# Fitting a helical minibinder to a Roseimaritima methyltransferase

The site on this methyltransferase from Roseimaritima posed a problem of mixed chemistry. Nonpolar side chains lay among exposed backbone groups and charged residues, so a binder had to cover the greasy patches without leaving buried polar groups unpaired. The starting design was a 70-residue minibinder that presented two helices to this surface.

Target sequence, possibly one domain of the protein: MPRIALQSIELPRHLTDRPIPGPIQQLLDESLRRTVAFHDRRESTDAEHFVASDHPLVYRTLDWIAETRLATGNRFIEWGCGFAVNACAAASLGWDVLAVEVEPKVVAEAAKMIAMWQQPVELLQGNFLPPNAERFSEDPYLPSLGHSAESIYAKLDMQIDDFDIIFAYPWPGEHRFIDELFAVTAAPGALLVTFLGPNEITVQQKMGRAFKR

Starting binder: MELTKEQQIEVLQKLIKATIRIQFEYSKKYLEAEENGEDSDEYERIFNEAIDNVETLRDLLIEVVAELKR

All structures and outcomes here were computed by prediction, and none was measured in an assay. Each mutant carried edits to the binder and was compared with the baseline, the best design up to that point.

## The central contacts and their flanks

The first mutant was Ile20Val/Glu44Leu. Ile20, on helix 1, rested against target Pro188, Gly189 and Met207, while Glu44, on helix 2, grazed target Phe211. Interaction was predicted to be strongly disfavoured, and the starting design remained the baseline. No reliable bound structure emerged. Valine, one carbon shorter, may have underfilled the nonpolar patch, although either edit could have been responsible.

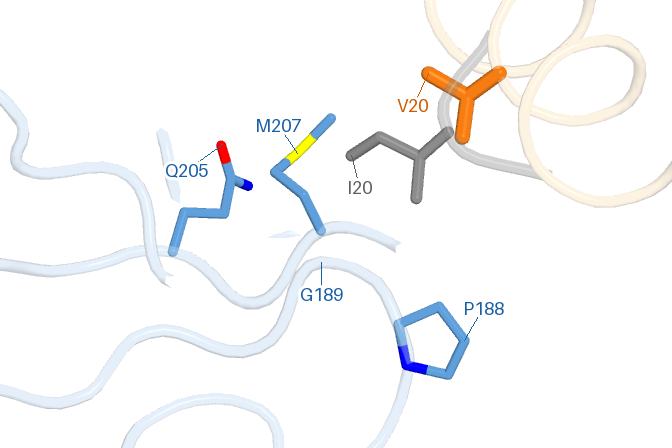
Ile20Val laid onto the baseline pose, with the old side chain gray, the new one orange, and target Pro188, Gly189, Gln205 and Met207 blue. Throughout, dashed lines are the polar contacts of just the one model drawn; the text follows the consensus of the predictions, so the two can differ.

Glu55Gln/Arg58Asn altered two residues that hydrogen-bonded to target Gln7. Arg58 also bonded to target Gln205 and lay against target Ile9 and Leu70. The pair seemed to hurt predicted binding and was dropped. Its placement was uncertain, but asparagine probably lacked the reach to serve both polar and nonpolar partners.

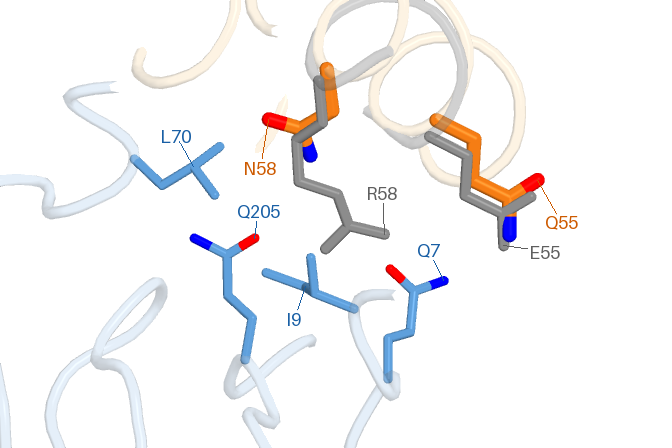
Arg58Asn and Glu55Gln laid onto the baseline pose beside target Gln7, Ile9, Leu70 and Gln205.

Glu6Thr/Lys69Tyr replaced Glu6, which formed a salt bridge with target Arg69, and Lys69, which leaned on target Glu67. The substitutions were roughly neutral for predicted affinity, and the baseline stood. Thr6 made no lasting contact, while Tyr69 still met target Glu67. The lost bridge may have been worth little, as is common for ion pairs exposed to water.

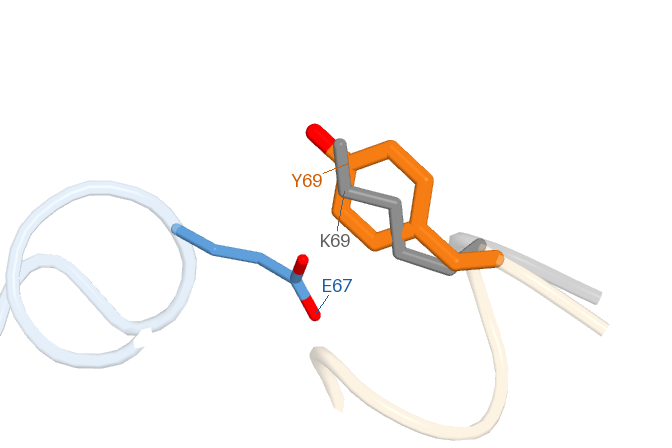
Lys69Tyr beside target Glu67.

Arg58Met/Lys69Asn changed the arginine bonded to target Gln7 and Gln205, along with the lysine beside target Glu67. Modelled interaction was strongly disfavoured, and the mutant was discarded without a dependable pose. Methionine can mimic arginine's nonpolar stem but not its hydrogen-bonding tip, which may explain part of the loss.

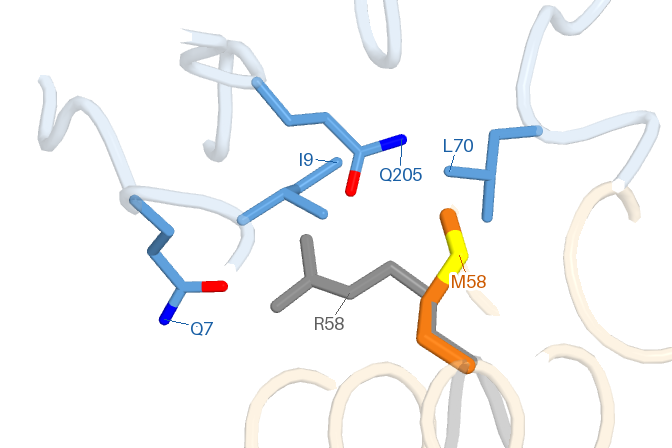
Arg58Met among target Gln7, Ile9, Leu70 and Gln205.

Lys17Arg/Arg58Asn combined an edit to that same arginine with one to Lys17, which touched target Thr72 and bonded to its backbone. Predicted binding suffered badly, and neither edit was kept. The complex could not be modelled with confidence. Shortening residue 58 was again a plausible cause, though Lys17Arg may have contributed.

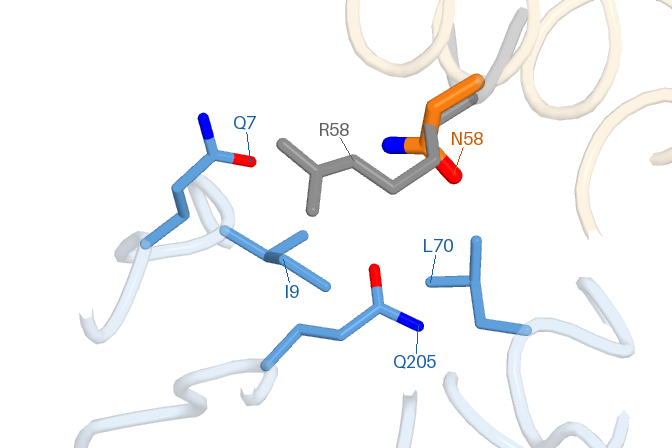
Arg58Asn superimposed on the baseline pose near target Gln7, Ile9, Leu70 and Gln205.

## Along the target's helix and loops

In Gln13Lys/Ile51Val, the original glutamine hydrogen-bonded to the backbone of target Arg69, and the isoleucine only brushed target Gln7, Met207 and Arg209. The substitutions sharply reduced predicted affinity and were rejected. No trustworthy pose was found. Lysine adds a charge and cannot accept hydrogen bonds as an amide does, so it may have suited this loop poorly.

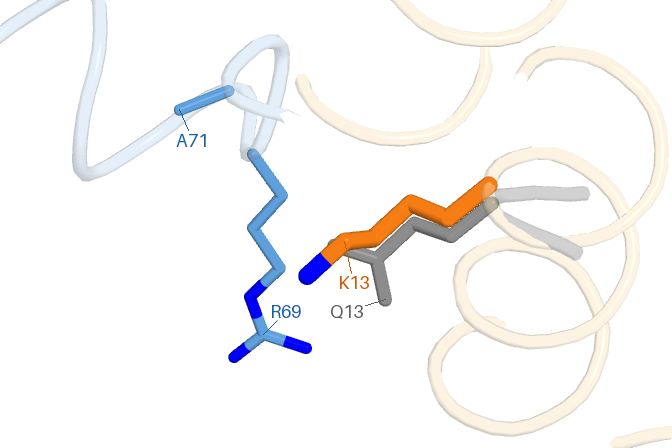
Gln13Lys beside target Arg69 and Ala71.

Gln13Asn/Ile51Val revisited those contacts with a shorter amide. Interaction was predicted to be strongly disfavoured, leaving the baseline unchanged, and the binding geometry was unresolved. Asparagine may have fallen short of the target backbone, but the shared Ile51Val edit could equally explain both results.

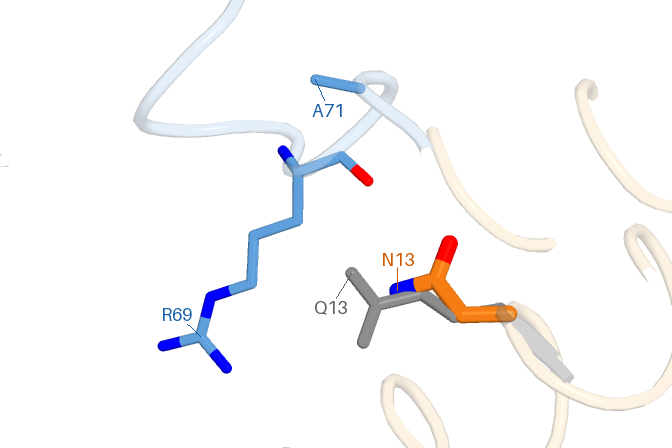
Gln13Asn laid onto the baseline pose near target Arg69 and Ala71.

Leu31Phe/Val65Asn changed a leucine lying against target Pro2 and Arg209 and a valine lying against target Glu67 and Thr68. The pair seemed to hurt modelled binding severely and was set aside. Without a credible pose, crowding by the ring could not be distinguished from the cost of burying an amide.

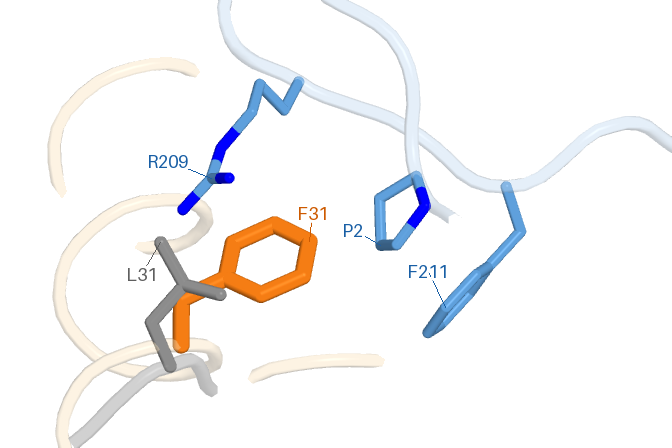
Leu31Phe among target Pro2, Arg209 and Phe211.

Val54Asn/Val65Lys put polar groups in place of two valines, the first covering target Met207 and the second touching target Glu67 and Thr68. Predicted affinity fell steeply, and the baseline was retained. The mutant had no well-defined placement. Both new side chains are costly to strip of water, which probably made them poor packing partners.

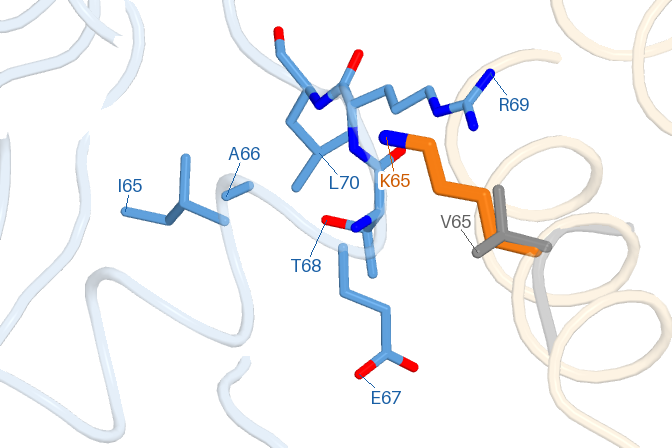
Val65Lys superimposed on the baseline pose beside target residues Ile65 to Leu70.

Ile20Val/Val65Phe shortened the residue over target Pro188, Gly189 and Met207 and enlarged the one beside target Glu67 and Thr68. Computed interaction was strongly disfavoured, and both edits were dropped. No convincing complex resulted; a gap at binder position 20, crowding at 65, or both could have been the cause.

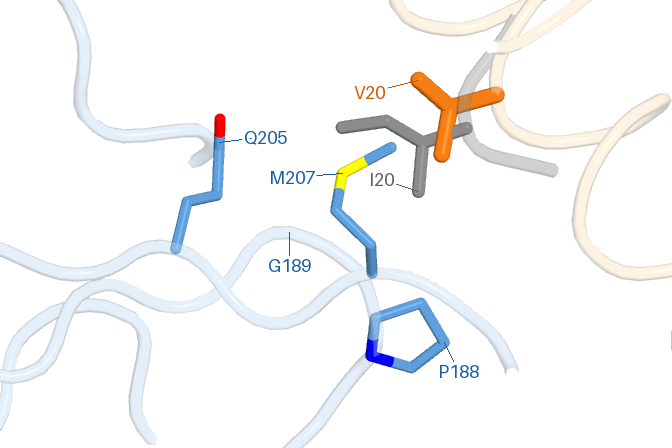
Ile20Val laid onto the baseline pose over target Pro188, Gly189, Gln205 and Met207.

Phe24Asp/Val65Ala replaced a ring resting on target Pro188, Lys206 and Gly208 and trimmed the valine beside target Glu67 and Thr68. The pair seemed to help predicted binding, and this mutant became the baseline. Asp24 kept contact with target Pro188, and Ala65 with target Thr68. The contacts alone did not explain the gain. An acid may have suited the nearby basic residues of the target, or alanine may have allowed a closer fit.

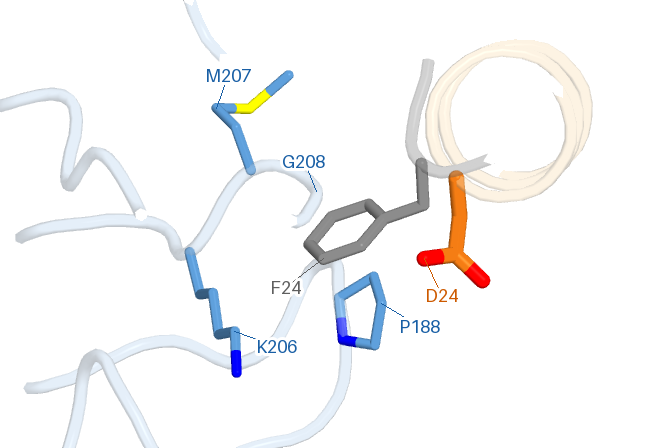
Phe24Asp beside target Pro188, Lys206, Met207 and Gly208.

Glu10Lys/Arg58Asp reversed two charges. Glu10 had no regular partner, whereas Arg58 engaged target Gln7, Gln205, Ile9 and Leu70. The substitutions greatly reduced expected affinity and were not carried forward. The pose was indeterminate, but aspartate offers neither arginine's length nor its hydrogen-bond donors, a likely source of the loss.

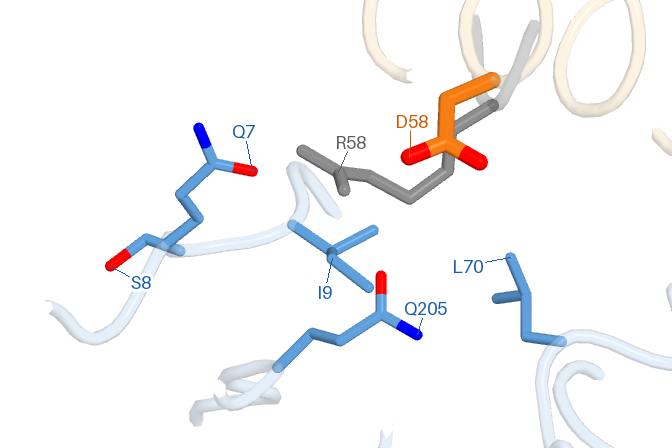
Arg58Asp laid onto the baseline pose near target Gln7, Ile9, Leu70 and Gln205.

Gln13Phe/Leu61Glu edited both helices. In this baseline, Gln13 touched target Arg69 and bonded to the backbone of target Ala71, while Leu61 covered target Thr68 and Leu70. Interaction was predicted to be strongly disfavoured, and the baseline held. No secure pose was obtained. Losing the backbone bond and placing a charge against leucine were both plausible penalties.

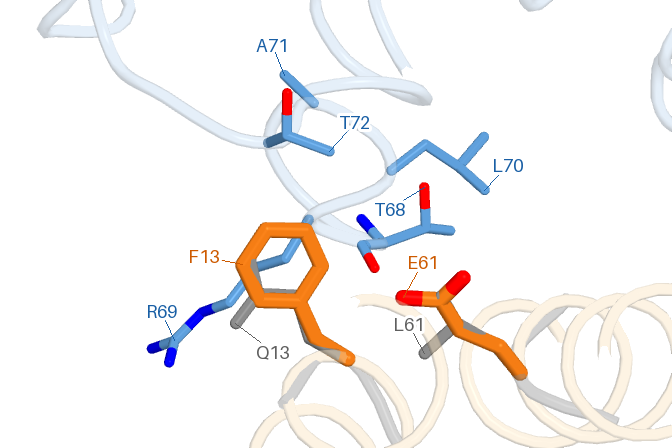
Gln13Phe and Leu61Glu superimposed on the baseline pose along target residues Thr68 to Thr72.

## The target's C-terminal loop and neighbouring patch

In Phe47Tyr/Lys69Arg, the original phenylalanine sat against target Ala210, and the lysine scarcely reached target Glu67. The pair appeared to help modelled binding and joined the baseline. Tyr47 touched target Ala210 and Phe211, and binder Arg69 settled against target Glu67.

Elsewhere, binder Gln13 gained contact with target Thr72, and binder Glu44 with target Phe211. Binder Lys17 lost its bond to the backbone of target Thr72, and binder Ile62 left target Trp64. Broader packing may have outweighed these losses, though neither edit was tested alone.

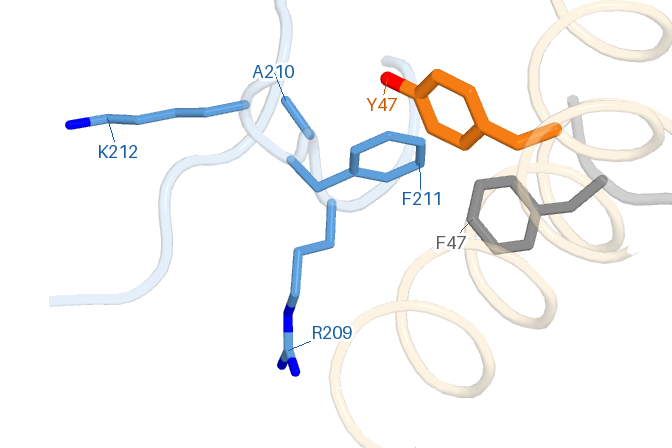
Phe47Tyr beside target Arg209, Ala210, Phe211 and Lys212.

Lys28Ala/Asn48Asp changed a lysine lying against target Arg209 and an asparagine with no persistent contact. The substitutions enhanced predicted affinity and were carried forward. Ala28 only skimmed target Arg209, while Asp48 formed a salt bridge with target Lys212. Binder Glu44 also came to rest on that lysine and paired with its charge. Removing a positive charge and adding a negative one probably complemented this basic loop, but their shares could not be separated.

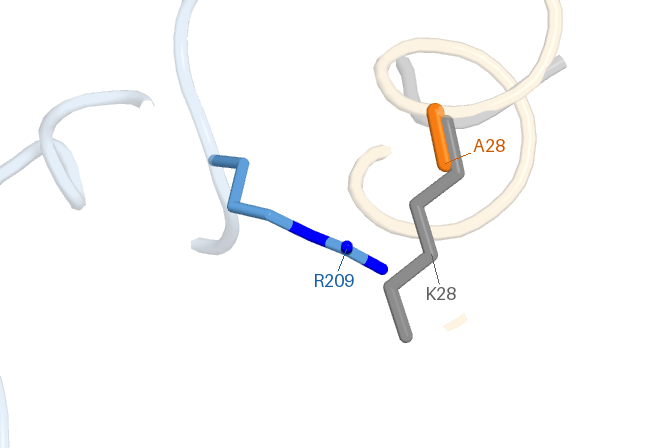
Lys28Ala beside target Arg209.

Ile20Ala/Arg69Tyr replaced the isoleucine now covering target Pro188, Gln205 and Met207 and the arginine now salt-bridged to target Glu67. Predicted interaction was strongly disfavoured, and the baseline was kept. Ala20 reached only target Pro188, and Tyr69 touched target Glu67 without an ion pair. Binder Gln23 and Asp24 lost their bonds to the backbone of target Arg209, and Asp24 also lost the salt bridge it had by then acquired with that residue.

New contacts from binder Gln23, Asp24 and Leu31 to target Met207, Pro188 and Ala210, respectively, did not compensate. Because Tyr69 had been tolerated earlier, Ile20Ala was the likelier cause, although that earlier mutant had no salt bridge to lose at binder position 69.

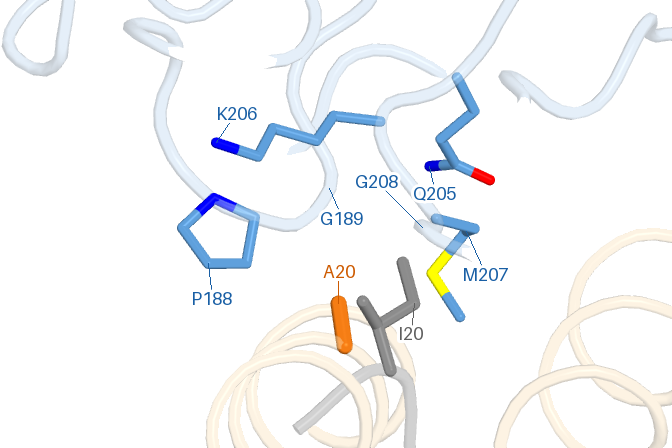
Ile20Ala over target Pro188, Gly189 and residues Gln205 to Gly208.

## The whole interface

The best design combined Phe24Asp/Lys28Ala/Phe47Tyr/Asn48Asp/Val65Ala/Lys69Arg. It was predicted to bind far better than the starting design, and its interface was modelled with confidence.

Final binder: MELTKEQQIEVLQKLIKATIRIQDEYSAKYLEAEENGEDSDEYERIYDEAIDNVETLRDLLIEVAAELRR

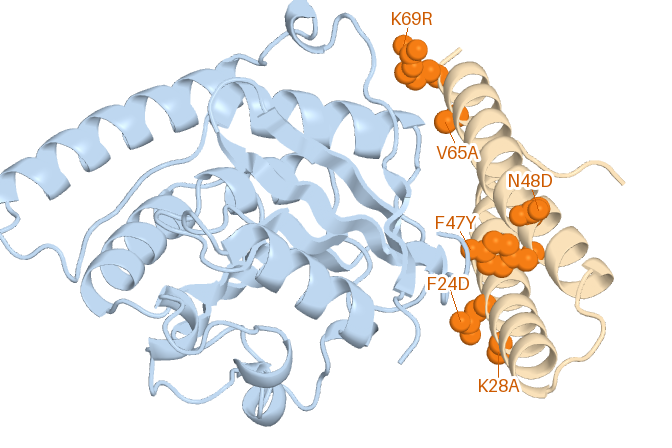
The final complex, with the target pale blue, the binder pale orange, and side chains that differ from the start as orange spheres.

The predictions favoured a centre built on binder Ile20, filling the patch at target Pro188 and Met207, and binder Arg58, bonding to target Gln7 and Gln205 while covering target Ile9 and Leu70. Around these, the best binder kept nonpolar side chains at 54, 61 and 62 and glutamines at 13 and 23 to reach the target backbone.

Facing the target's basic C-terminal loop, the predictions favoured acids at binder positions 24, 44 and 48, alanine at 28 and tyrosine at 47. Near target Glu67 and Thr68, they favoured alanine at binder position 65 and arginine at 69.

The binder changes to avoid, by the same predictions, were shortening Ile20, replacing Arg58 or Gln13, making position 54 or 61 polar, and placing a bulky or polar group at 65. Since every mutant carried two edits, each of these preferences was an inference from pairs.